Replacements in a nanobody designed against a 4-vinyl reductase 4VR domain-containing protein

The target was a 4-vinyl reductase 4VR domain-containing protein from Gammaproteobacteria, possibly a single domain of it: MYGVIFDFLRSYVIERHGGRDTWETLLNEAGIGYKVYFPVAQYPDEEIVTLATTAARMLKTPLPAVLEDFGHYAGPQLITYYDMFVRPEWRTFEVLENASARIHDAIHRYNPKRLPPKLVAERPEPNRLNLTYESERKLCMVAKGIIRGLKDHFGETVSIKETQCMHSGADCCRFELVRT

The starting nanobody, numbered sequentially along its chain, was: QVQLQESGGGLVQAGGSLRLSCAASGGTFRTIAMAWFRQAPGKAREFAAGIIWISGLADYEDSVKGRFTISRDNAKNTMYLQMNSLKPEDTAVYYCAAEALVRDEEDDDISFVEYWGKGTQVTVSS

The two are predicted to dock like this:
Amino acid sequence: MYGVIFDFLRSYVIERHGGRDTWETLLNEAGIGYKVYFPVAQYPDEEIVTLATTAARMLKTPLPAVLEDFGHYAGPQLITYYDMFVRPEWRTFEVLENASARIHDAIHRYNPKRLPPKLVAERPEPNRLNLTYESERKLCMVAKGIIRGLKDHFGETVSIKETQCMHSGADCCRFELVRT
Amino acid sequence: QVQLQESGGGLVQAGGSLRLSCAASGGTFRTIAMAWFRQAPGKAREFAAGIIWISGLADYEDSVKGRFTISRDNAKNTMYLQMNSLKPEDTAVYYCAAEALVRDEEDDDISFVEYWGKGTQVTVSS
């Protein structure tokens, strides 16, 4: 998990869930303490899950709901963060198609030890997009939230169907998107 | 091309203060993070302080915590290092470093690019 996602989680907590004091309490309750997440650095996926689990407990809210709501918040934040590199004609599908290829290639050139892209997009038809996201099952709700945040940001009608992932040897999430 | 311009170095007595500045300019870029590194005579270049650009969150090497304060002016693309209670062991060349996100206009590739300043000498006399 790249540090920029943790910075979005910090912003989400500050803006939606009680300010900077709540973020500091969250870090302490999660057993992390003071920490600065650098945007291009990678951190264990367990760390975001631990933070989200702790937040769900503090908010008395089911973990999947917290993860999806965070993803919905983070979707538009990703577009704002990369706005100078997003083409004006791009909408939900174009953003999703380019998110893993462009950003990951840039990170990989900067640090060649980086793993392959976690998100793979296939466009079988102009109105259909298939996404495969390599992640543990809990983080699938973040990905679903991001997709919903993006479609709402662009004002598009997109149905999202999560299907069985056929990628062998790793946990993954698969989404079939249809734009109308 | 992004260019980094450092200023504010010099000679100071132990217990004194200096303020370093680093301005980033040129090209089309988005600053992701900036940092000060320092290299004492005969030593490797080491991290001293860093700042996440969008949030303003800062991190410090243990030996400078409480004495050094990093800050940024987002509008001027300028980072500052306020150095108080200086010690002779703070004597080093201080380098500004930046990580930036840059889009290549010809092929539309997104790149993370690391930039370095030329360094500024800080000398703390006993």
């Amino acid at each position: 998990m790249y540090g920029v996602i943790f910075d979005f989680l910090r912003s989400y907590v500050i803006e939606r869930h009680g300010g900077r004091d709540t973020w500091e309490t969250l870090l302490n309750e999660a057993g992390i303490g003071y920490k600065v997440y650098f945007p291009v650095a990678q951190y264990p996926d367990e760390e975001i899950v631990t933070l989200a689990t702790t937040a769900a407990r503090m908010l008395k809210t089911p973990l999947p709901a917290v993860l999806e709501d965070f993803g919905h918040y983070a979707g538009p934040q990703l577009i704002t963060y990369y706005d100078m590199f997003v083409r004006p004609e791009w909408r939900t599908f174009e953003v999703l198609e380019n998110a893993s290829a462009r950003i990951h290639d840039a990170i990989h050139r900067y640090n060649p030890k980086r793993l392959p892209p976690k998100l793979v997009a296939e466009r079988p038809e102009p109105n259909r997009l298939n996404l495969t996201y390599e992640s543990e099952r809990k983080l699938c709700m973040v990905a679903k939230g991001i997709i919903r945040g993006l479609k709402d940001h662009f004002g598009e009608t997109v149905s999202i169907k999560e299907t069985q992932c056929m990628h062998s040897g790793a946990d993954c999430c698969r989404f079939e998107l249809v734009r109308t | 091309q992004v260019q980094l311009q450092e200023s504010g170095g010099g000679l100071v007595q132990a217990g004194g203060s200096l303020r370093l500045s680093c301005a980033a300019s040129g090209g089309t870029f988005r600053t992701i993070a900036m940092a000060w590194f320092r290299q004492a005579p005969g030593k490797a270049r080491e991290f001293a302080a860093g700042i996440i650009w969008i949030s303003g969150l800062a991190d410090y090497e243990d030996s400078v915590k409480g004495r050094f304060t990093i800050s940024r002016d987002n509008a001027k693309n300028t980072m500052y290092l306020q150095m108080n209670s200086l010690k002779p062991e703070d004597t080093a060349v201080y380098y500004c470093a930046a990580e930036a996100l840059v889009r290549d206009e010809e092929d539309d590739d997104i790149s993370f690019v690391e930039y370095w300043g030329k360094g500024t000498q800080v000398t703390v006399s006993s």

All structures and binding effects described here were predicted by a model, and none should be taken as an experimental finding.

1. We begin with a mutant that combined F to V at position 29, in CDR1, with E to T at position 114, in CDR3. It ended up binding worse in the prediction than the parent sequence, which at this stage was the starting nanobody. One replacement shrank an aromatic side chain and the other removed a negative charge. Neither nanobody could be placed reliably on the target, so there were no contacts to explain the result.

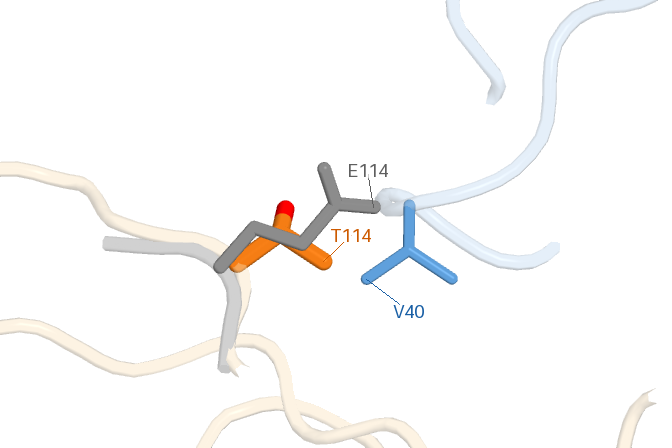
E to T at position 114 is shown near target V40, with the old binder laid onto the new pose, the old side chain in gray, the new one in orange and the target in blue. Each close-up shows one of several predicted models, with close polar atoms joined by dashes; a bond that most other predictions lack is treated as absent in the text.

2. Under F to E at position 112, in CDR3, predicted affinity for the target went down. A hydrophobic ring had become a carboxylate, which is costly to bury, but with both poses uncertain there was no telling whether it was buried.

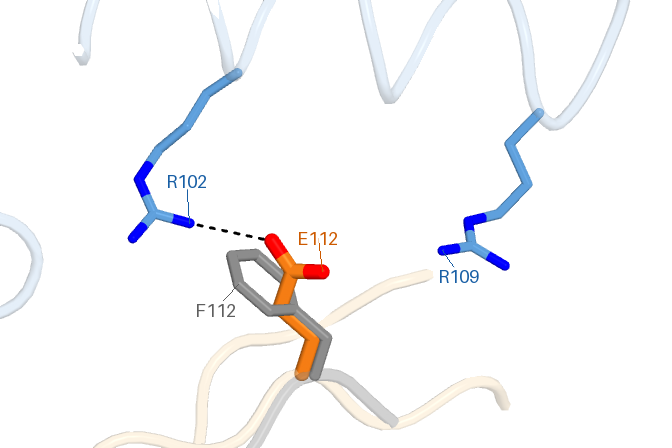
F to E at position 112 is shown with target R102 and R109, the old binder laid onto the new pose.

3. For F to Y at position 112, the computed effect on binding was unfavorable. This replacement kept the ring and added only a hydroxyl group. The model still found no convincing pose, leaving the cause open.

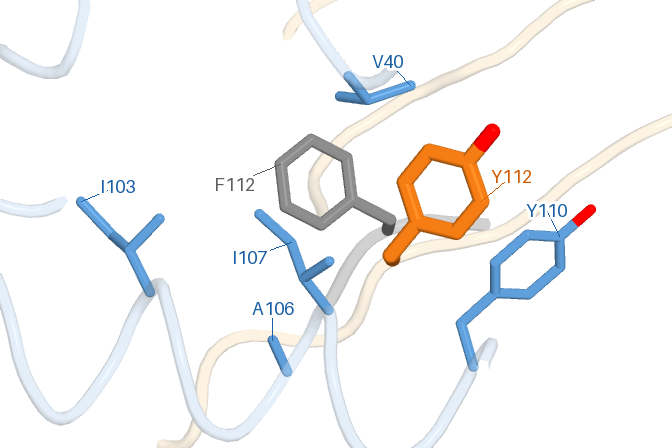
F to Y at position 112 is shown with target V40, I103, A106, I107 and Y110.

4. In silico, E to L at position 99 together with L to I at position 101 lowered affinity for the target. CDR3 lost a charge and gained a side chain branched close to the backbone. With no dependable pose, the two effects could be neither explained nor separated.

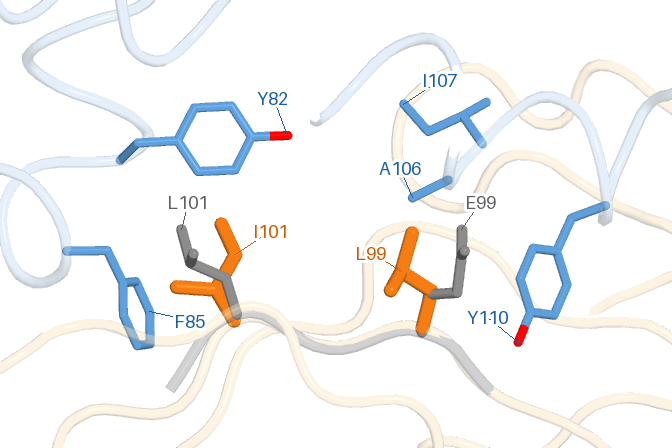
E to L at position 99 and L to I at position 101 are shown with target Y82, F85, A106, I107 and Y110, the old binder laid onto the new pose.

5. On this prediction, F to P at position 112 made binding weaker. Proline restricts the backbone and lacks an amide hydrogen, so it can reshape a loop. Whether it did so here was unclear, as the complex remained poorly defined.

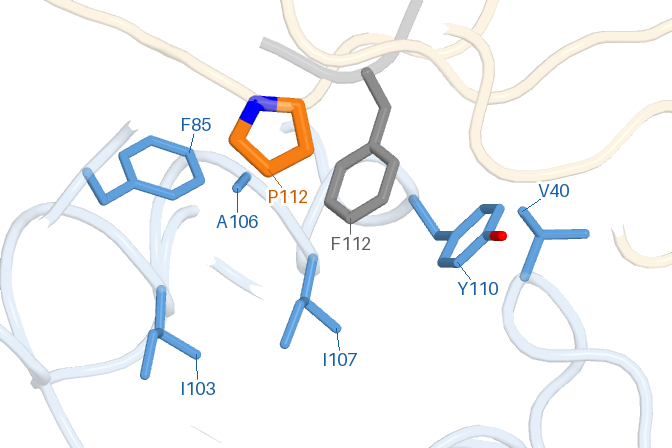
F to P at position 112 is shown with target V40, F85, I103, A106, I107 and Y110.

6. The mutant with L to H at position 57, in CDR2, and R to S at position 103, in CDR3, was predicted to bind less tightly than the parent sequence. It made one side chain more polar and took the positive charge from another. Again, no trustworthy contacts were available to account for the outcome.

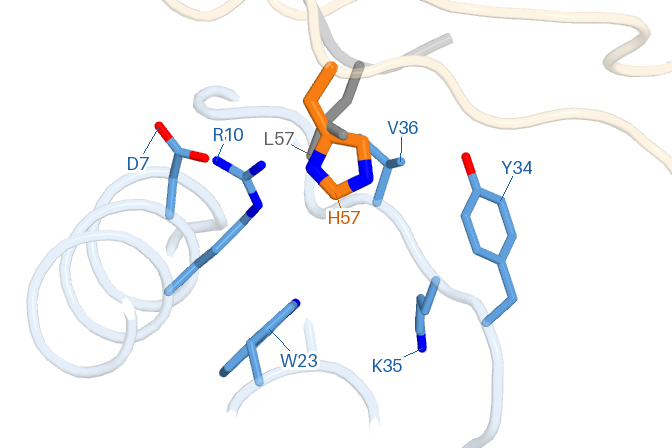
L to H at position 57 is shown with target D7, R10, W23, Y34, K35 and V36.

7. As for F to M at position 112, the nanobody ended up with worse modelled binding. Methionine kept the position hydrophobic while trading a rigid ring for a flexible chain. The placement on the target stayed unresolved, and the starting nanobody remained the parent sequence.

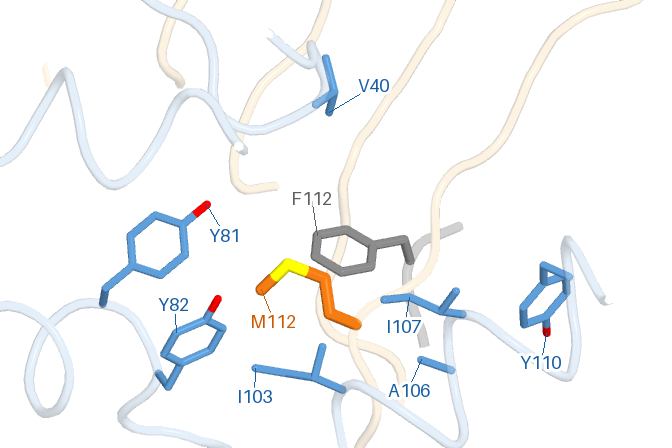
F to M at position 112 is shown with target V40, Y81, Y82, I103, A106, I107 and Y110.

8. Under I to R at position 54, in CDR2, and D to T at position 109, in CDR3, predicted affinity rose sharply. Now there was a confident pose to examine. The binder's R54 formed a salt bridge with target D7, packed against target F8 and hydrogen-bonded to target S11 and Q77. Arginine suits such a mixed patch, because its long stem can lie against a ring while its charged tip reaches polar groups, which isoleucine cannot bond to. The binder's T109 only grazed target R109. The contacts suggested that R54 mattered more, although neither replacement was tested alone. Both were carried forward in the new parent sequence.

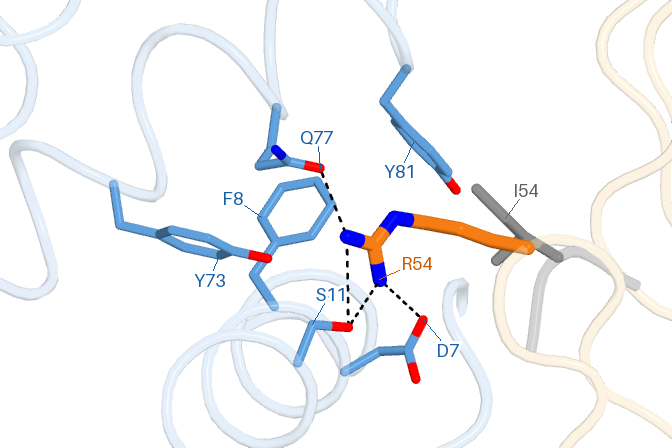
I to R at position 54 is shown with target D7, F8, S11, Y73, Q77 and Y81.

9. For I to L at position 52, in CDR2, the computed effect on binding was strongly unfavorable. The binder's I52 had rested against V36, F38 and P39 in a target loop, whereas the mutant had no reliable pose. These two side chains differ only in where they branch, so the loop probably called for a particular shape as well as hydrophobicity. I52 stayed.

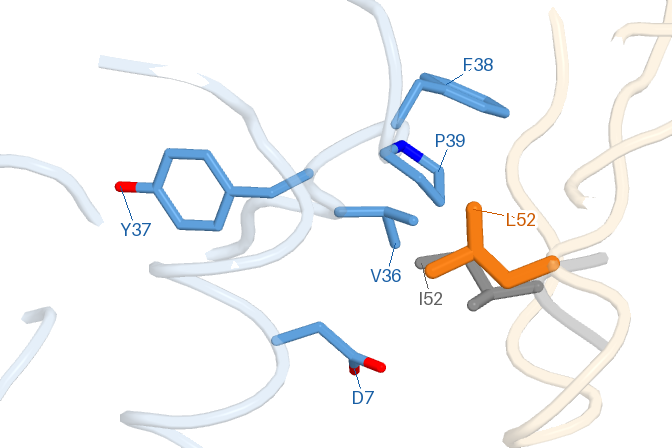
I to L at position 52 is shown with target D7, V36, Y37, F38 and P39.

10. In silico, L to I at position 101, this time alone, raised affinity for the target. The binder's L101 had packed only on target F85, while I101 reached Y82 and M84 as well. The binder's F112 also gained target Y82 and F85, and its R54 added a hydrogen bond to the backbone of target D7. In exchange, binder I32 lost its packing on target Y81, and binder E99 on target V40. Isoleucine seemed to settle CDR3 more snugly against this hydrophobic stretch of helix. The same replacement had appeared in the weaker mutant 4, but with a second change and before R54 and T109 were present. This mutant became the parent sequence.

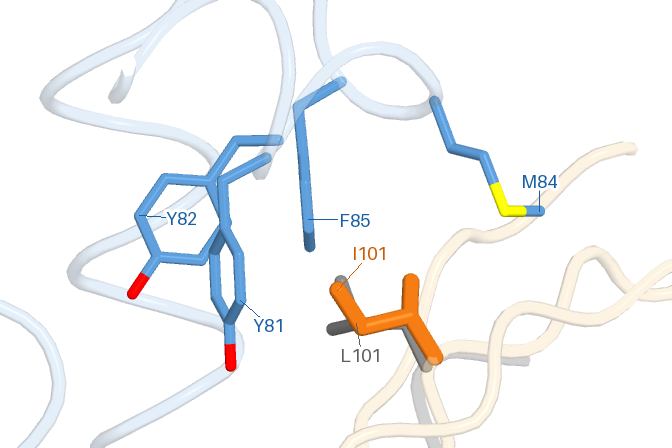
L to I at position 101 is shown with target Y81, Y82, M84 and F85.

11. On this prediction, L to Y at position 57 made binding weaker. The binder's L57 had packed on target R10 and V36, and Y57 kept both while adding target Y34. The contacts alone therefore did not explain the decline. The larger, more polar ring may have fitted less comfortably, and L57 was retained.

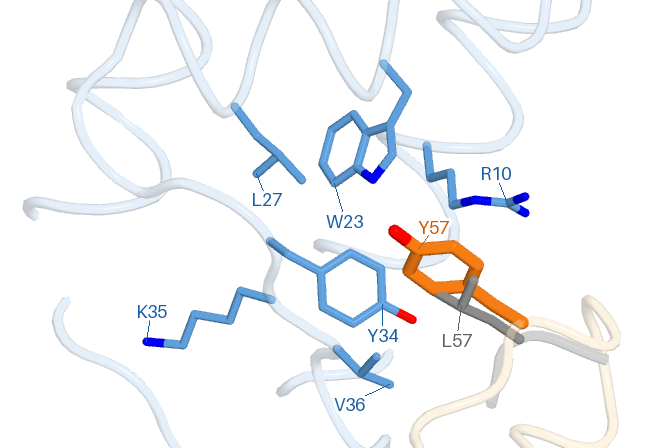
L to Y at position 57 is shown with target R10, W23, L27, Y34, K35 and V36.

12. The mutant with I to L at position 32, in CDR1, and I to V at position 101 was predicted to bind far less tightly than the parent sequence. At position 32, leucine kept target P39 but traded V40 for Y82. At position 101, the shorter valine kept target Y82 and F85 but lost M84. Elsewhere, binder R30 gained packing on target Y81 and Y82, and binder A33 on target F38. However, hydrogen bonds disappeared between binder R30 and the backbone of target T80, binder R54 and target Q77, and binder S55 and target D7. These modest replacements appear to have shifted the whole interface, though neither could be blamed individually. Both were discarded.

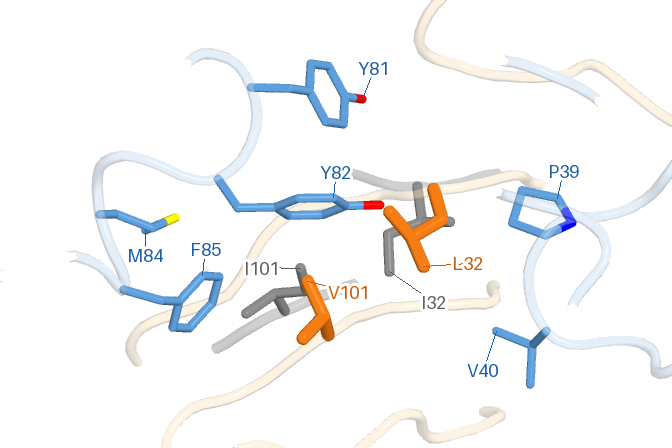
I to L at position 32 and I to V at position 101 are shown with target P39, V40, Y81, Y82, M84 and F85.

13. As for F to I at position 112, the nanobody ended up with about the same modelled binding as before. The binder's F112 had spanned target V40, Y82, F85, A106, I107 and Y110. Isoleucine kept only A106, I107 and Y110, and the backbone hydrogen bond from binder I110 to target R109 was lost too. The contacts did not show why this cost so little, though the remaining hydrophobic packing may have been enough. The parent sequence kept F112.

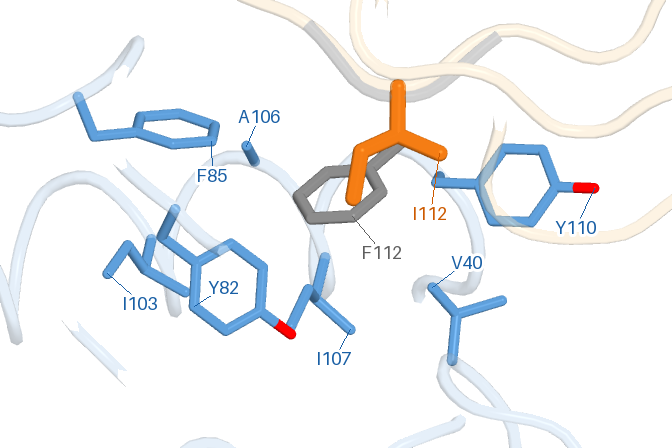
F to I at position 112 is shown with target V40, Y82, F85, I103, A106, I107 and Y110.

14. Under S to T at position 55 and L to K at position 57, both in CDR2, predicted affinity fell steeply. In the parent sequence, S55 had hydrogen-bonded to target D7, and L57 had lain against target R10 and V36. The mutant could no longer be positioned with confidence. Lysine may have brought an unwelcome positive charge close to target R10, but this pair alone could not establish which replacement was responsible. The parent sequence was unchanged.

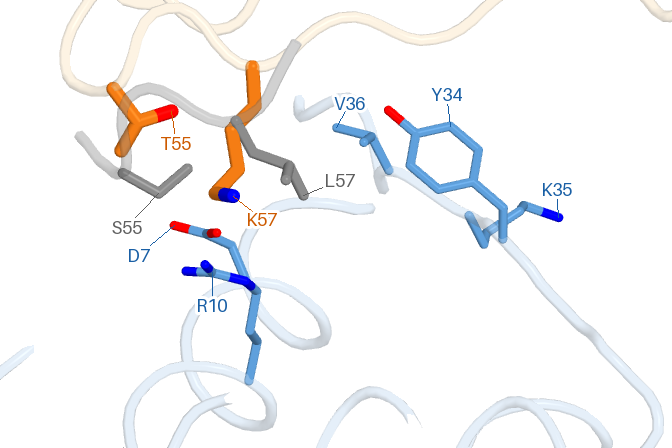
S to T at position 55 and L to K at position 57 are shown with target D7, R10, Y34, K35 and V36.

15. For S to T at position 55 by itself, the computed effect on binding was favorable. The binder's T55 gave up the hydrogen bond that serine had made to target D7 and only brushed target D7, R10 and S11. Binder I52 gained packing on target D7, while binder R54 lost its hydrogen bond to target Q77. These contacts offered no clear reason for the gain, although threonine's branching may have steadied CDR2. The result also pointed to K57, alone or in combination with T55, as the problem in mutant 14. T55 was kept.

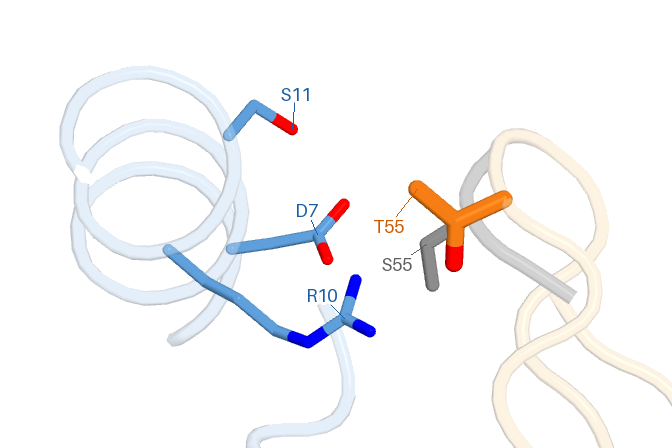
S to T at position 55 is shown with target D7, R10 and S11.

Mutant 15 was the best design overall, with a confident pose and far better predicted binding than the starting nanobody. It carried I to R at position 54, S to T at position 55, L to I at position 101 and D to T at position 109: QVQLQESGGGLVQAGGSLRLSCAASGGTFRTIAMAWFRQAPGKAREFAAGIIWRTGLADYEDSVKGRFTISRDNAKNTMYLQMNSLKPEDTAVYYCAAEAIVRDEEDDTISFVEYWGKGTQVTVSS

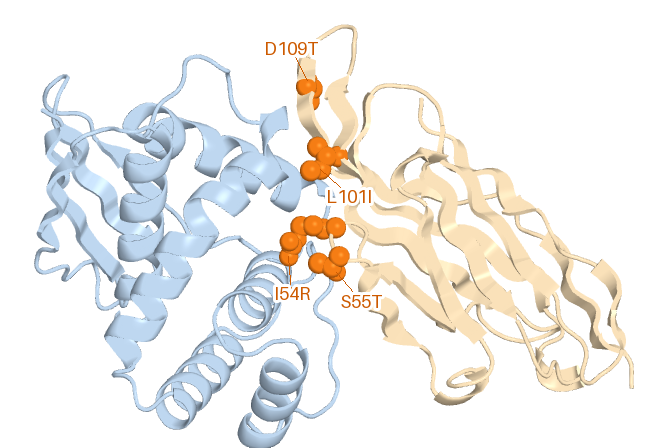
The whole final complex is shown with the target in pale blue, the binder in pale orange and the side chains that differ from the start as orange spheres.

So what did this target want from a binder? In CDR2, the predictions favored arginine at position 54, pairing with target D7, bonding to S11 and packing on F8 and Y81. They preferred threonine to serine at position 55, isoleucine at position 52 against target V36, F38 and P39, and leucine at position 57 against target R10 and V36.

In CDR3, they favored isoleucine at position 101 on target Y82, M84 and F85. Position 112 suited a hydrophobic side chain facing target A106, I107 and Y110, with phenylalanine and isoleucine about equal. The modelled interface also relied on binder R30 forming a salt bridge with target D83, binder I32 packing on target P39 and V40, and binder E99 and E114 hydrogen-bonding to target Y110, although none of these positions was varied alone.

The predictions argued against leucine at position 52, tyrosine or lysine at position 57, and the pairing of L32 with V101. Glutamate, tyrosine, proline and methionine were also disfavored at position 112, but only in a nanobody that lacked a reliable pose. Overall, the model favored well-placed polar contacts around closely fitted hydrophobic side chains, where even the position of a branch could matter.